Researcher: The target is a putative transcriptional regulator from Clostridium, possibly a single domain of it.

Target sequence: MAKINKTKYALLGVLSIMSGSGYDIKKFCDSSIGYFWNENYGHIYPMLQRLEDEELITKEVKQTEGRPAKNIYSITQKGRDQLQEWLMLPMEYEPKRSEFLLRIFLSKDIPIEVMKEKIKKVKEKCEEELKQYSEIENILSTKLQNVDKKSTILYLSTVNYGVKMEEAQIKWCEEILKKLEEV

Starting minibinder sequence: SKADELIKQLIDLLRELLEILKRNKNAKKASPLVFMAASAANDVKDGASPELMEEFRRVLDEVQDEFEENRRQ

Predicted structure:
Amino acid sequence: MAKINKTKYALLGVLSIMSGSGYDIKKFCDSSIGYFWNENYGHIYPMLQRLEDEELITKEVKQTEGRPAKNIYSITQKGRDQLQEWLMLPMEYEPKRSEFLLRIFLSKDIPIEVMKEKIKKVKEKCEEELKQYSEIENILSTKLQNVDKKSTILYLSTVNYGVKMEEAQIKWCEEILKKLEEV
Amino acid sequence: SKADELIKQLIDLLRELLEILKRNKNAKKASPLVFMAASAANDVKDGASPELMEEFRRVLDEVQDEFEENRRQ
């Protein structure tokens, strides 16, 4: 089965709404999709070269006096078309990996009080994350009245996914801690 | 214009976000706001005044810089 390099489409998505250097692209990724999609320079720069070779982006060399030359990348229509085509394809199934579940599964010889402490720490972290998600969800729901409704729903849903996942994990931690009191 | 009004609203949103990021160094989850603001501004940029678009870009840069500062911690 051929692997799909999803870095390509993350970069095309970012470049569909901005142009800039590899530094500008990384900076925008971090501040815009970094919440759920991490990229690094080691992936970004080789992919920019491939995207240019495939004519999905263009490169313009910009020189400012007294500064090193830098490349400014912009998406082409071919690049926009490929992004749209990819977005219409069925999603690939990728099994989820969870260090948390793996550790729980393997812990039969770990002292029960150590397990309780670790689960309590996970719960505390989830509670902190939930507060952050909830604040952002409120801002999105109250401050973006004049932005396109479909886009608002899509962006709000990615944040609400975080809310729901943290709530579920908190509940799971509470349940297993209660069961571990019975041991 | 309607484009100008939207850009002004997006600038105000980004300024509020900047204050949140300065108060709370772990507000990484605000990044969907940045993408939405940039995408909405991009959609109307040709109809908005150049002065407003430049102000939007400056405030966006400040927000992005604050995200980078928070990441270093």

Modeller: The structures and their effects on binding are all computed, and none has been tested experimentally.

Researcher: What happens with Phe35→Leu, Met36→Val and Asn42→Ile in the binder's second helix?

Modeller: The variant is predicted to be deleterious. Phe35 lies against target Ile17, Phe28, Ser32, Ile33 and Tyr155, whereas leucine keeps only Ser32. Val36 adds target Leu140, and Ile42 still meets target Ile17. Poorer filling of that largely hydrophobic pocket may be responsible, though the changes are not separated. The starting design remains the current lead.

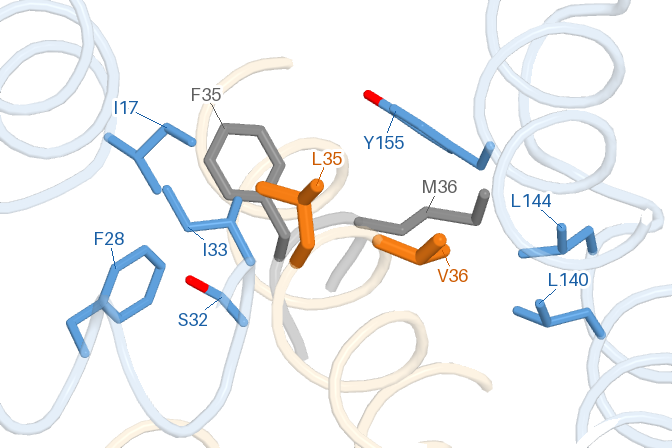
Phe35→Leu and Met36→Val near target Phe28, Leu144 and Tyr155, with old side chains gray, new ones orange and target residues blue. Here and below, any dashes link polar atoms that lie close in one sampled model; the discussion ignores those that don't recur across predictions.

Researcher: And Pro32→Ala with Gln64→Asn?

Modeller: That pair is predicted to be neutral. Ala32 keeps proline's contact with target Tyr35 but loses Val159. In helix 3, Asn64 hydrogen-bonds to target Ser31, where glutamine rested against Lys27 and Ser31. Losses and gains may cancel, and neither change is kept.

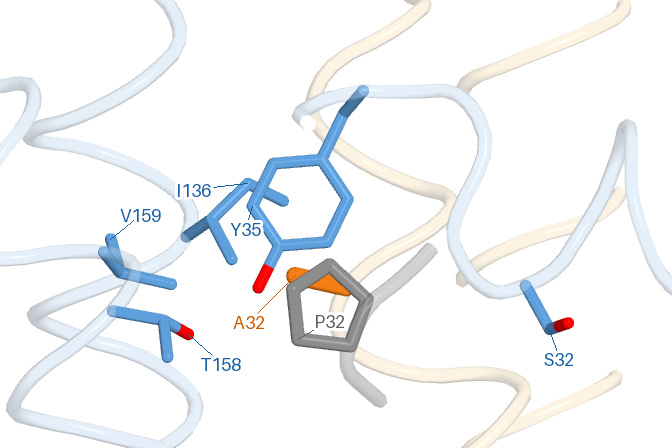
Pro32→Ala beside target Tyr35 and Val159.

Researcher: What about Leu13→Met in helix 1 and Val34→Ile in helix 2?

Modeller: The predicted effect is negligible, so the current lead stays. Met13 adds target Ile139 to leucine's contact with Lys143, while Ile34 touches target Ser31 and Ser32 just as valine does. Both conservative swaps seem tolerated.

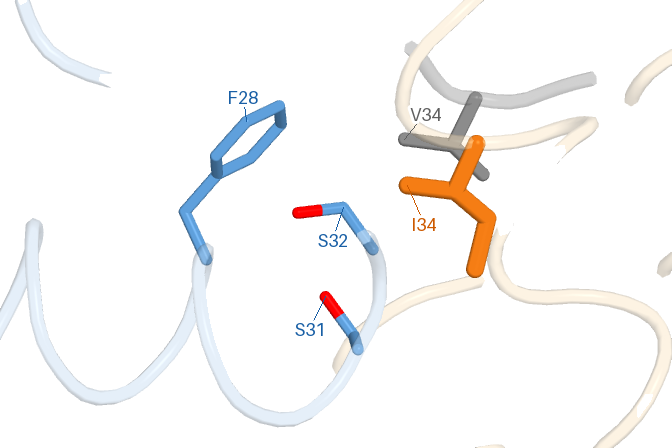
Val34→Ile next to target Ser31 and Ser32.

Researcher: How does the binder fare with Leu6→Ile, Phe35→Glu and Glu68→Lys?

Modeller: These are predicted to destabilize the complex severely and are discarded. No reliable bound arrangement emerges, so the new contacts are unknown. Originally, Leu6 touches target Asn146 and Glu68 hydrogen-bonds to target Tyr23. Burying a carboxylate in Phe35's hydrophobic pocket is a plausible cause, but the other changes may contribute.

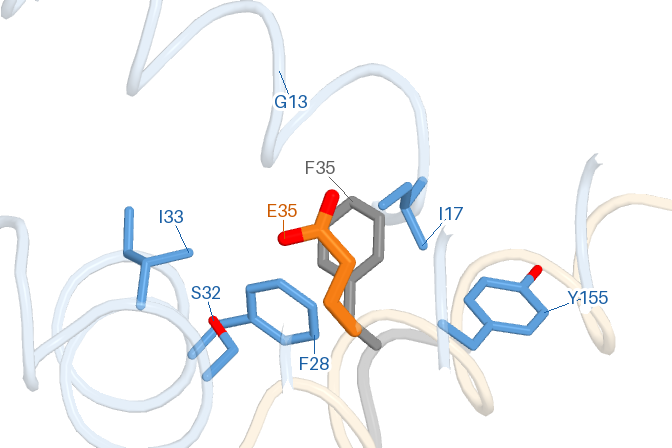
Phe35→Glu among target Ile17, Phe28, Ile33 and Tyr155.

Researcher: Suppose we combine Lys29→Ile, Phe35→Leu and Phe67→His.

Modeller: The combination is predicted to be neutral and is not adopted. Ile29 gives up lysine's salt bridge to target Glu129, but stays against Gln132 and Tyr133, and its backbone hydrogen-bonds to Gln132. His67 keeps the contact with target Ser31. Here Leu35 holds target Phe28, Ser32 and Ile33, so leucine can apparently serve in some settings.

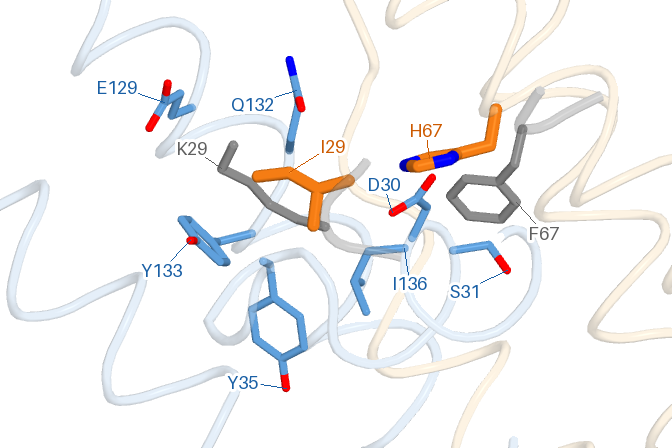
Lys29→Ile and Phe67→His with target Ser31, Glu129, Gln132 and Tyr133.

Researcher: What do Ser31→Tyr and Ser39→Met do in helix 2?

Modeller: They are predicted to destabilize the complex, and both serines stay. Tyr31 spreads over target Asp30, Ser31, Ser32 and Gly34, where serine met only Ser32, and Met39 still touches target Ile17. However, binder Pro32 loses target Val159 and binder Phe35 loses target Tyr155. The added bulk may prevent the helix from seating closely.

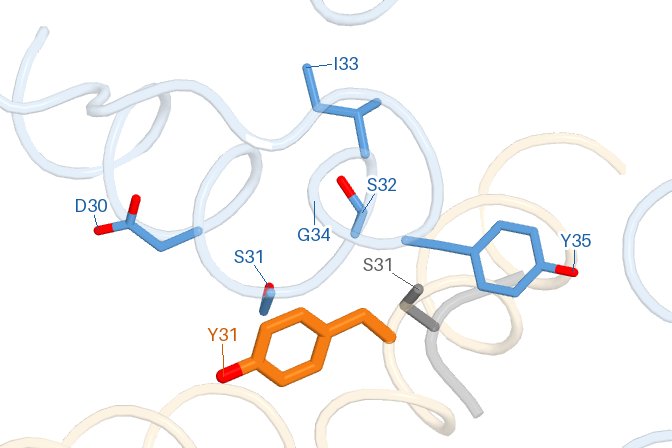
Ser31→Tyr against target Asp30, Ser31, Ser32 and Gly34.

Researcher: How about Leu6→Glu, Phe35→Thr and Asp61→Ser?

Modeller: A deleterious effect is predicted, leaving the current lead in place. Thr35 hydrogen-bonds to the backbone of target Ser32 and touches Tyr155, but abandons Ile17, Phe28 and Ile33. Glu6 loosens the contact with target Asn146, and position 61 only grazes target Lys27 either way. The hydrogen bond probably cannot replace the ring's hydrophobic burial.

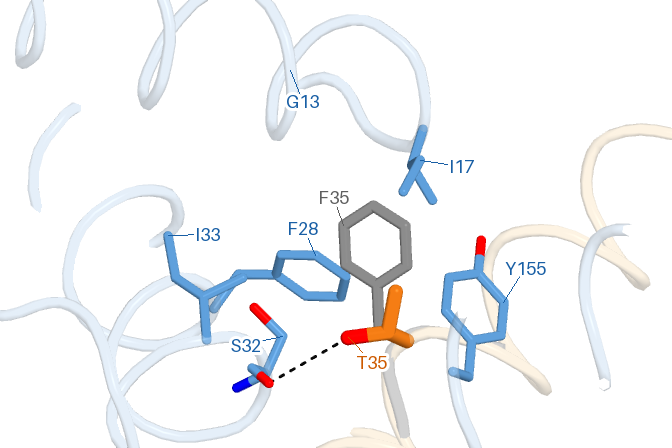
Phe35→Thr near target Phe28, Ser32 and Tyr155.

Researcher: And Lys29→Trp together with Ser39→Met?

Modeller: This variant is predicted to be deleterious and is dropped. Trp29 hydrogen-bonds to target Gln132 and reaches Ile136, but loses Tyr35 and the Glu129 salt bridge. Met39 again touches target Ile17. Both variants carrying Met39 fall behind, which makes it a suspect without isolating it.

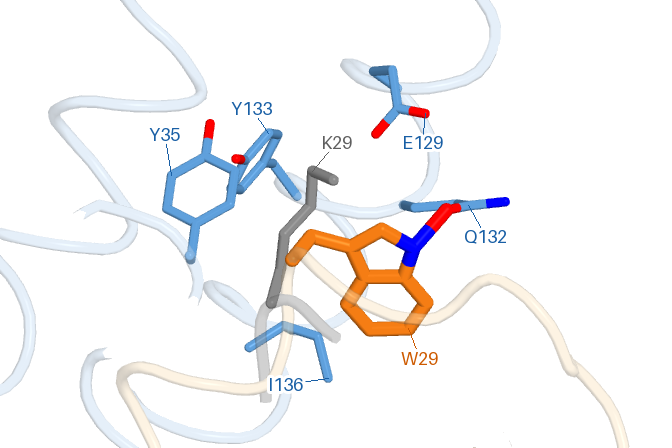
Lys29→Trp beside target Glu129, Gln132, Tyr133 and Ile136.

Researcher: What comes of Gln9→Phe in helix 1 and Phe67→Trp in helix 3?

Modeller: The prediction is neutral, so neither is carried forward. Phe9 trades a hydrogen bond to target Asn146 for packing against Lys143, Leu144 and Val147, and Trp67 adds target Asp30. Meanwhile, binder Glu68 loses target Tyr23 and approaches the like-charged Asp30, perhaps offsetting the extra packing.

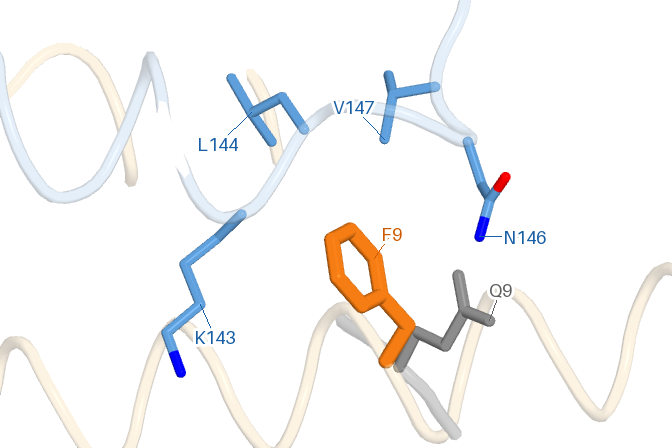
Gln9→Phe by target Lys143, Leu144, Asn146 and Val147.

Researcher: What about Glu16→Gln, Lys29→Arg and Asn42→Thr?

Modeller: Predicted stability is essentially unchanged, as is the current lead. Gln16 forfeits the salt bridge to target Lys143, while Arg29 pairs with target Glu166 as well as Glu129. Thr42 hydrogen-bonds to the backbone of target Ile17. The lost and gained charge pairs may balance.

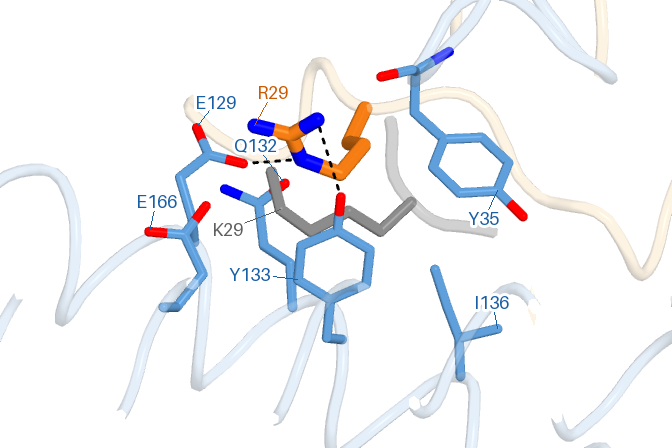
Lys29→Arg with target Glu129, Tyr133 and Glu166.

Researcher: And if the changes are Gln9→Asn, Val34→Arg and Asp65→His?

Modeller: They are predicted to be strongly deleterious and are set aside. The binder cannot be placed with confidence, so I can only reason from the old contacts. Val34 sits against target Ser31 and Ser32, where a long, charged arginine may not fit. Asp65's salt bridge to target Lys27 and Gln9's hydrogen bond to target Asn146 are also at stake.

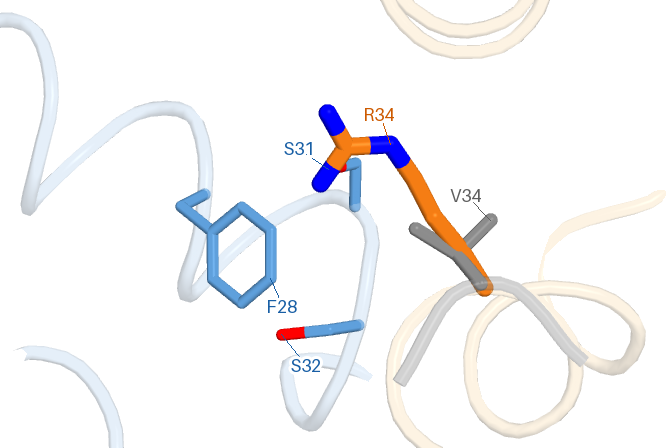
Val34→Arg near target Phe28, Ser31 and Ser32.

Researcher: What does Val34→Gln do alongside Phe35→Leu?

Modeller: The pair is predicted to destabilize the complex and is not retained. Gln34 keeps target Ser31 but loses Ser32, and Leu35 keeps target Phe28, Ser32 and Tyr155 but loses Ile17 and Ile33. Since Leu35 also appears in a neutral variant, the polar glutamine may share responsibility.

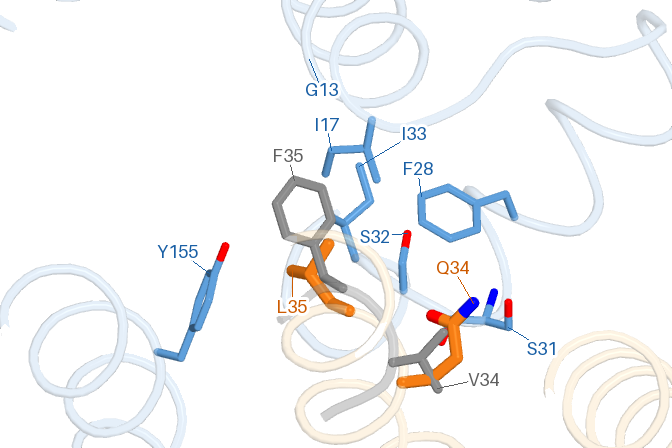
Val34→Gln and Phe35→Leu facing target Phe28, Ser31, Ser32 and Tyr155.

Researcher: How do Phe35→Ala and Asp61→Lys compare?

Modeller: They are predicted to be deleterious, so the starting design still leads. Ala35 reaches only target Ser32 and Tyr155, probably leaving the pocket underfilled. Lys61 makes no lasting contact, but aspartate scarcely met target Lys27 anyway, so the missing ring is the likelier cause.

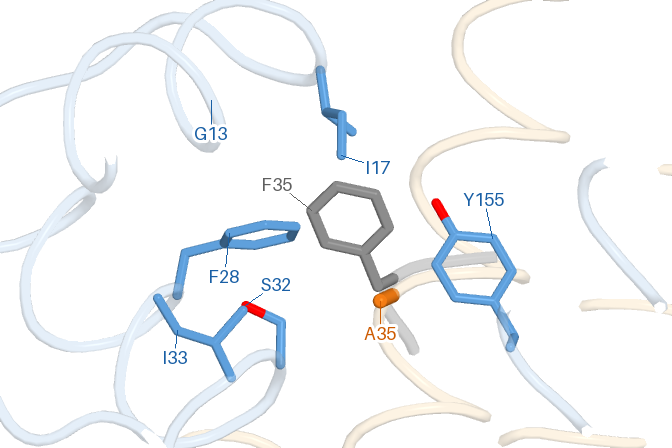
Phe35→Ala amid target Ile17, Phe28, Ser32 and Tyr155.

Researcher: What about Ser31→Gly and Met36→Leu in helix 2?

Modeller: This variant is predicted to stabilize the complex and becomes the current lead. Leu36 keeps methionine's contacts with target Leu144 and Tyr155 and adds Val147. Gly31 only brushes target Ser31 and Ser32, where serine rested on Ser32. Branched leucine may suit the hydrophobic patch, and glycine may relieve crowding, but their contributions cannot be separated.

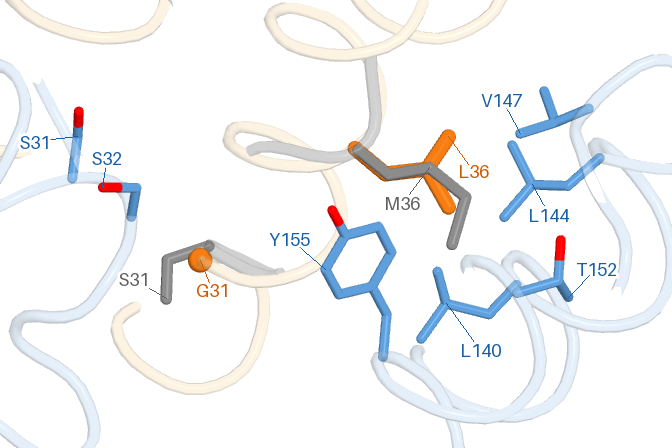
Met36→Leu and Ser31→Gly with target Ser32, Leu144, Val147 and Tyr155.

Researcher: On that background, what do Ile20→Phe and Asn42→His do?

Modeller: They are predicted to be beneficial, and both join the current lead. In helix 1, Ile20 touches target Glu135 and Ile139, while phenylalanine also covers Gln132 and Ile136. His42 meets target Ile17 as asparagine did. Broader coverage of the target helix may explain the gain, even though binder Gln9 loses its hydrogen bond to target Asn146.

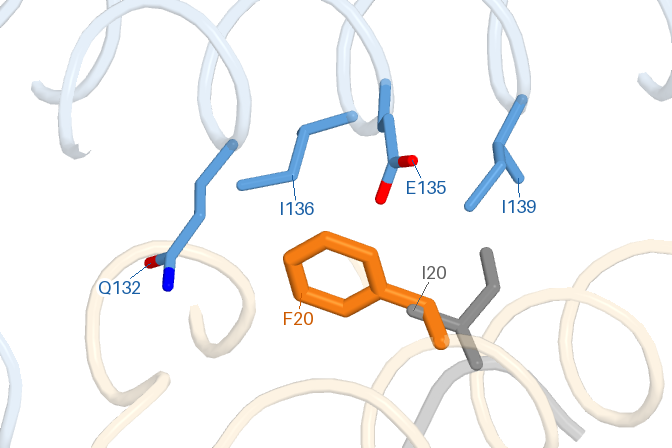
Ile20→Phe against target Gln132, Glu135, Ile136 and Ile139.

Researcher: And adding Leu13→Phe, Leu17→Ile and Gln64→Met?

Modeller: Together they are predicted to stabilize the complex further, making this the current lead. Phe13 extends leucine's reach from target Lys143 and Leu144 to Ile139 and Leu140. Met64 keeps target Lys27 and Ser31 and adds Phe28. Ile17 of the binder, replacing a leucine with no persistent contact, just grazes target Ile139. Greater nonpolar burial is a reasonable explanation, though no change is tested alone.

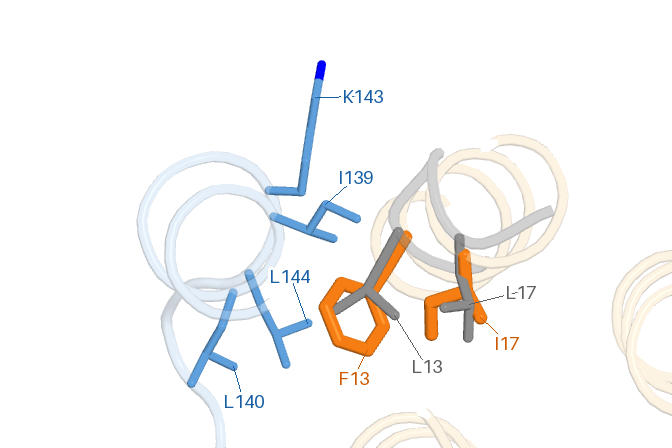
Leu13→Phe and Leu17→Ile beside target Ile139, Leu140, Lys143 and Leu144.

Researcher: What follows from Glu16→Asp, Lys28→Gln and Lys29→Gln?

Modeller: The variant is predicted to be neutral and is not kept. The shorter Asp16 loses the salt bridge to target Lys143, and Gln28 touches target Tyr35 as lysine did. Gln29 replaces the salt bridge to target Glu129 with a hydrogen bond, while binder Asn24 gains one to target Glu135. These hydrogen bonds may compensate for the lost charge pairs.

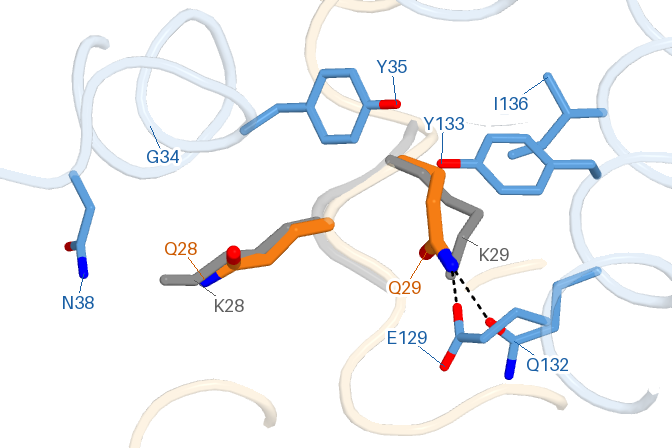
Lys29→Gln and Lys28→Gln near target Tyr35, Glu129 and Gln132.

Researcher: Which design is best overall?

Modeller: The current lead, carrying Leu13→Phe, Leu17→Ile, Ile20→Phe, Ser31→Gly, Met36→Leu, Asn42→His and Gln64→Met. It is predicted to be far more favorable than the start, with a confidently modelled interface.

Final sequence: SKADELIKQLIDFLREILEFLKRNKNAKKAGPLVFLAASAAHDVKDGASPELMEEFRRVLDEVMDEFEENRRQ

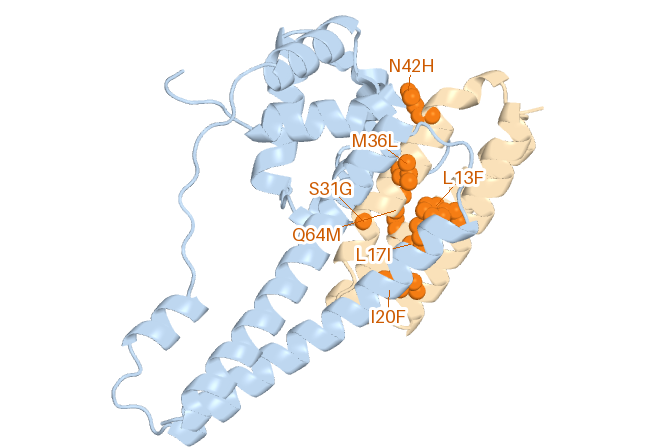
The final complex, with the target pale blue, the binder pale orange and side chains that differ from the start as orange spheres.

Researcher: So what does this target want from a binder?

Modeller: The predictions favor hydrophobic side chains sized to their sites. Binder Phe35 fills the pocket around target Ile17, Phe28, Ile33 and Tyr155, with Leu36 against target Leu144 and Tyr155. Phenylalanines at binder positions 13 and 20 cover the target from Gln132 to Leu144, and binder Met64 reaches target Phe28.

Polar positions look more forgiving. Binder Glu16 and Lys29 pair with target Lys143 and Glu129, yet variants lacking those salt bridges can be neutral.

The predictions lean toward small residues at binder positions 31 and 39, and valine or isoleucine at 34. They disfavor small or charged residues at 35, long polar ones at 34, and bulk at 31 or 39, although each of these preferences is inferred from changes made in combination.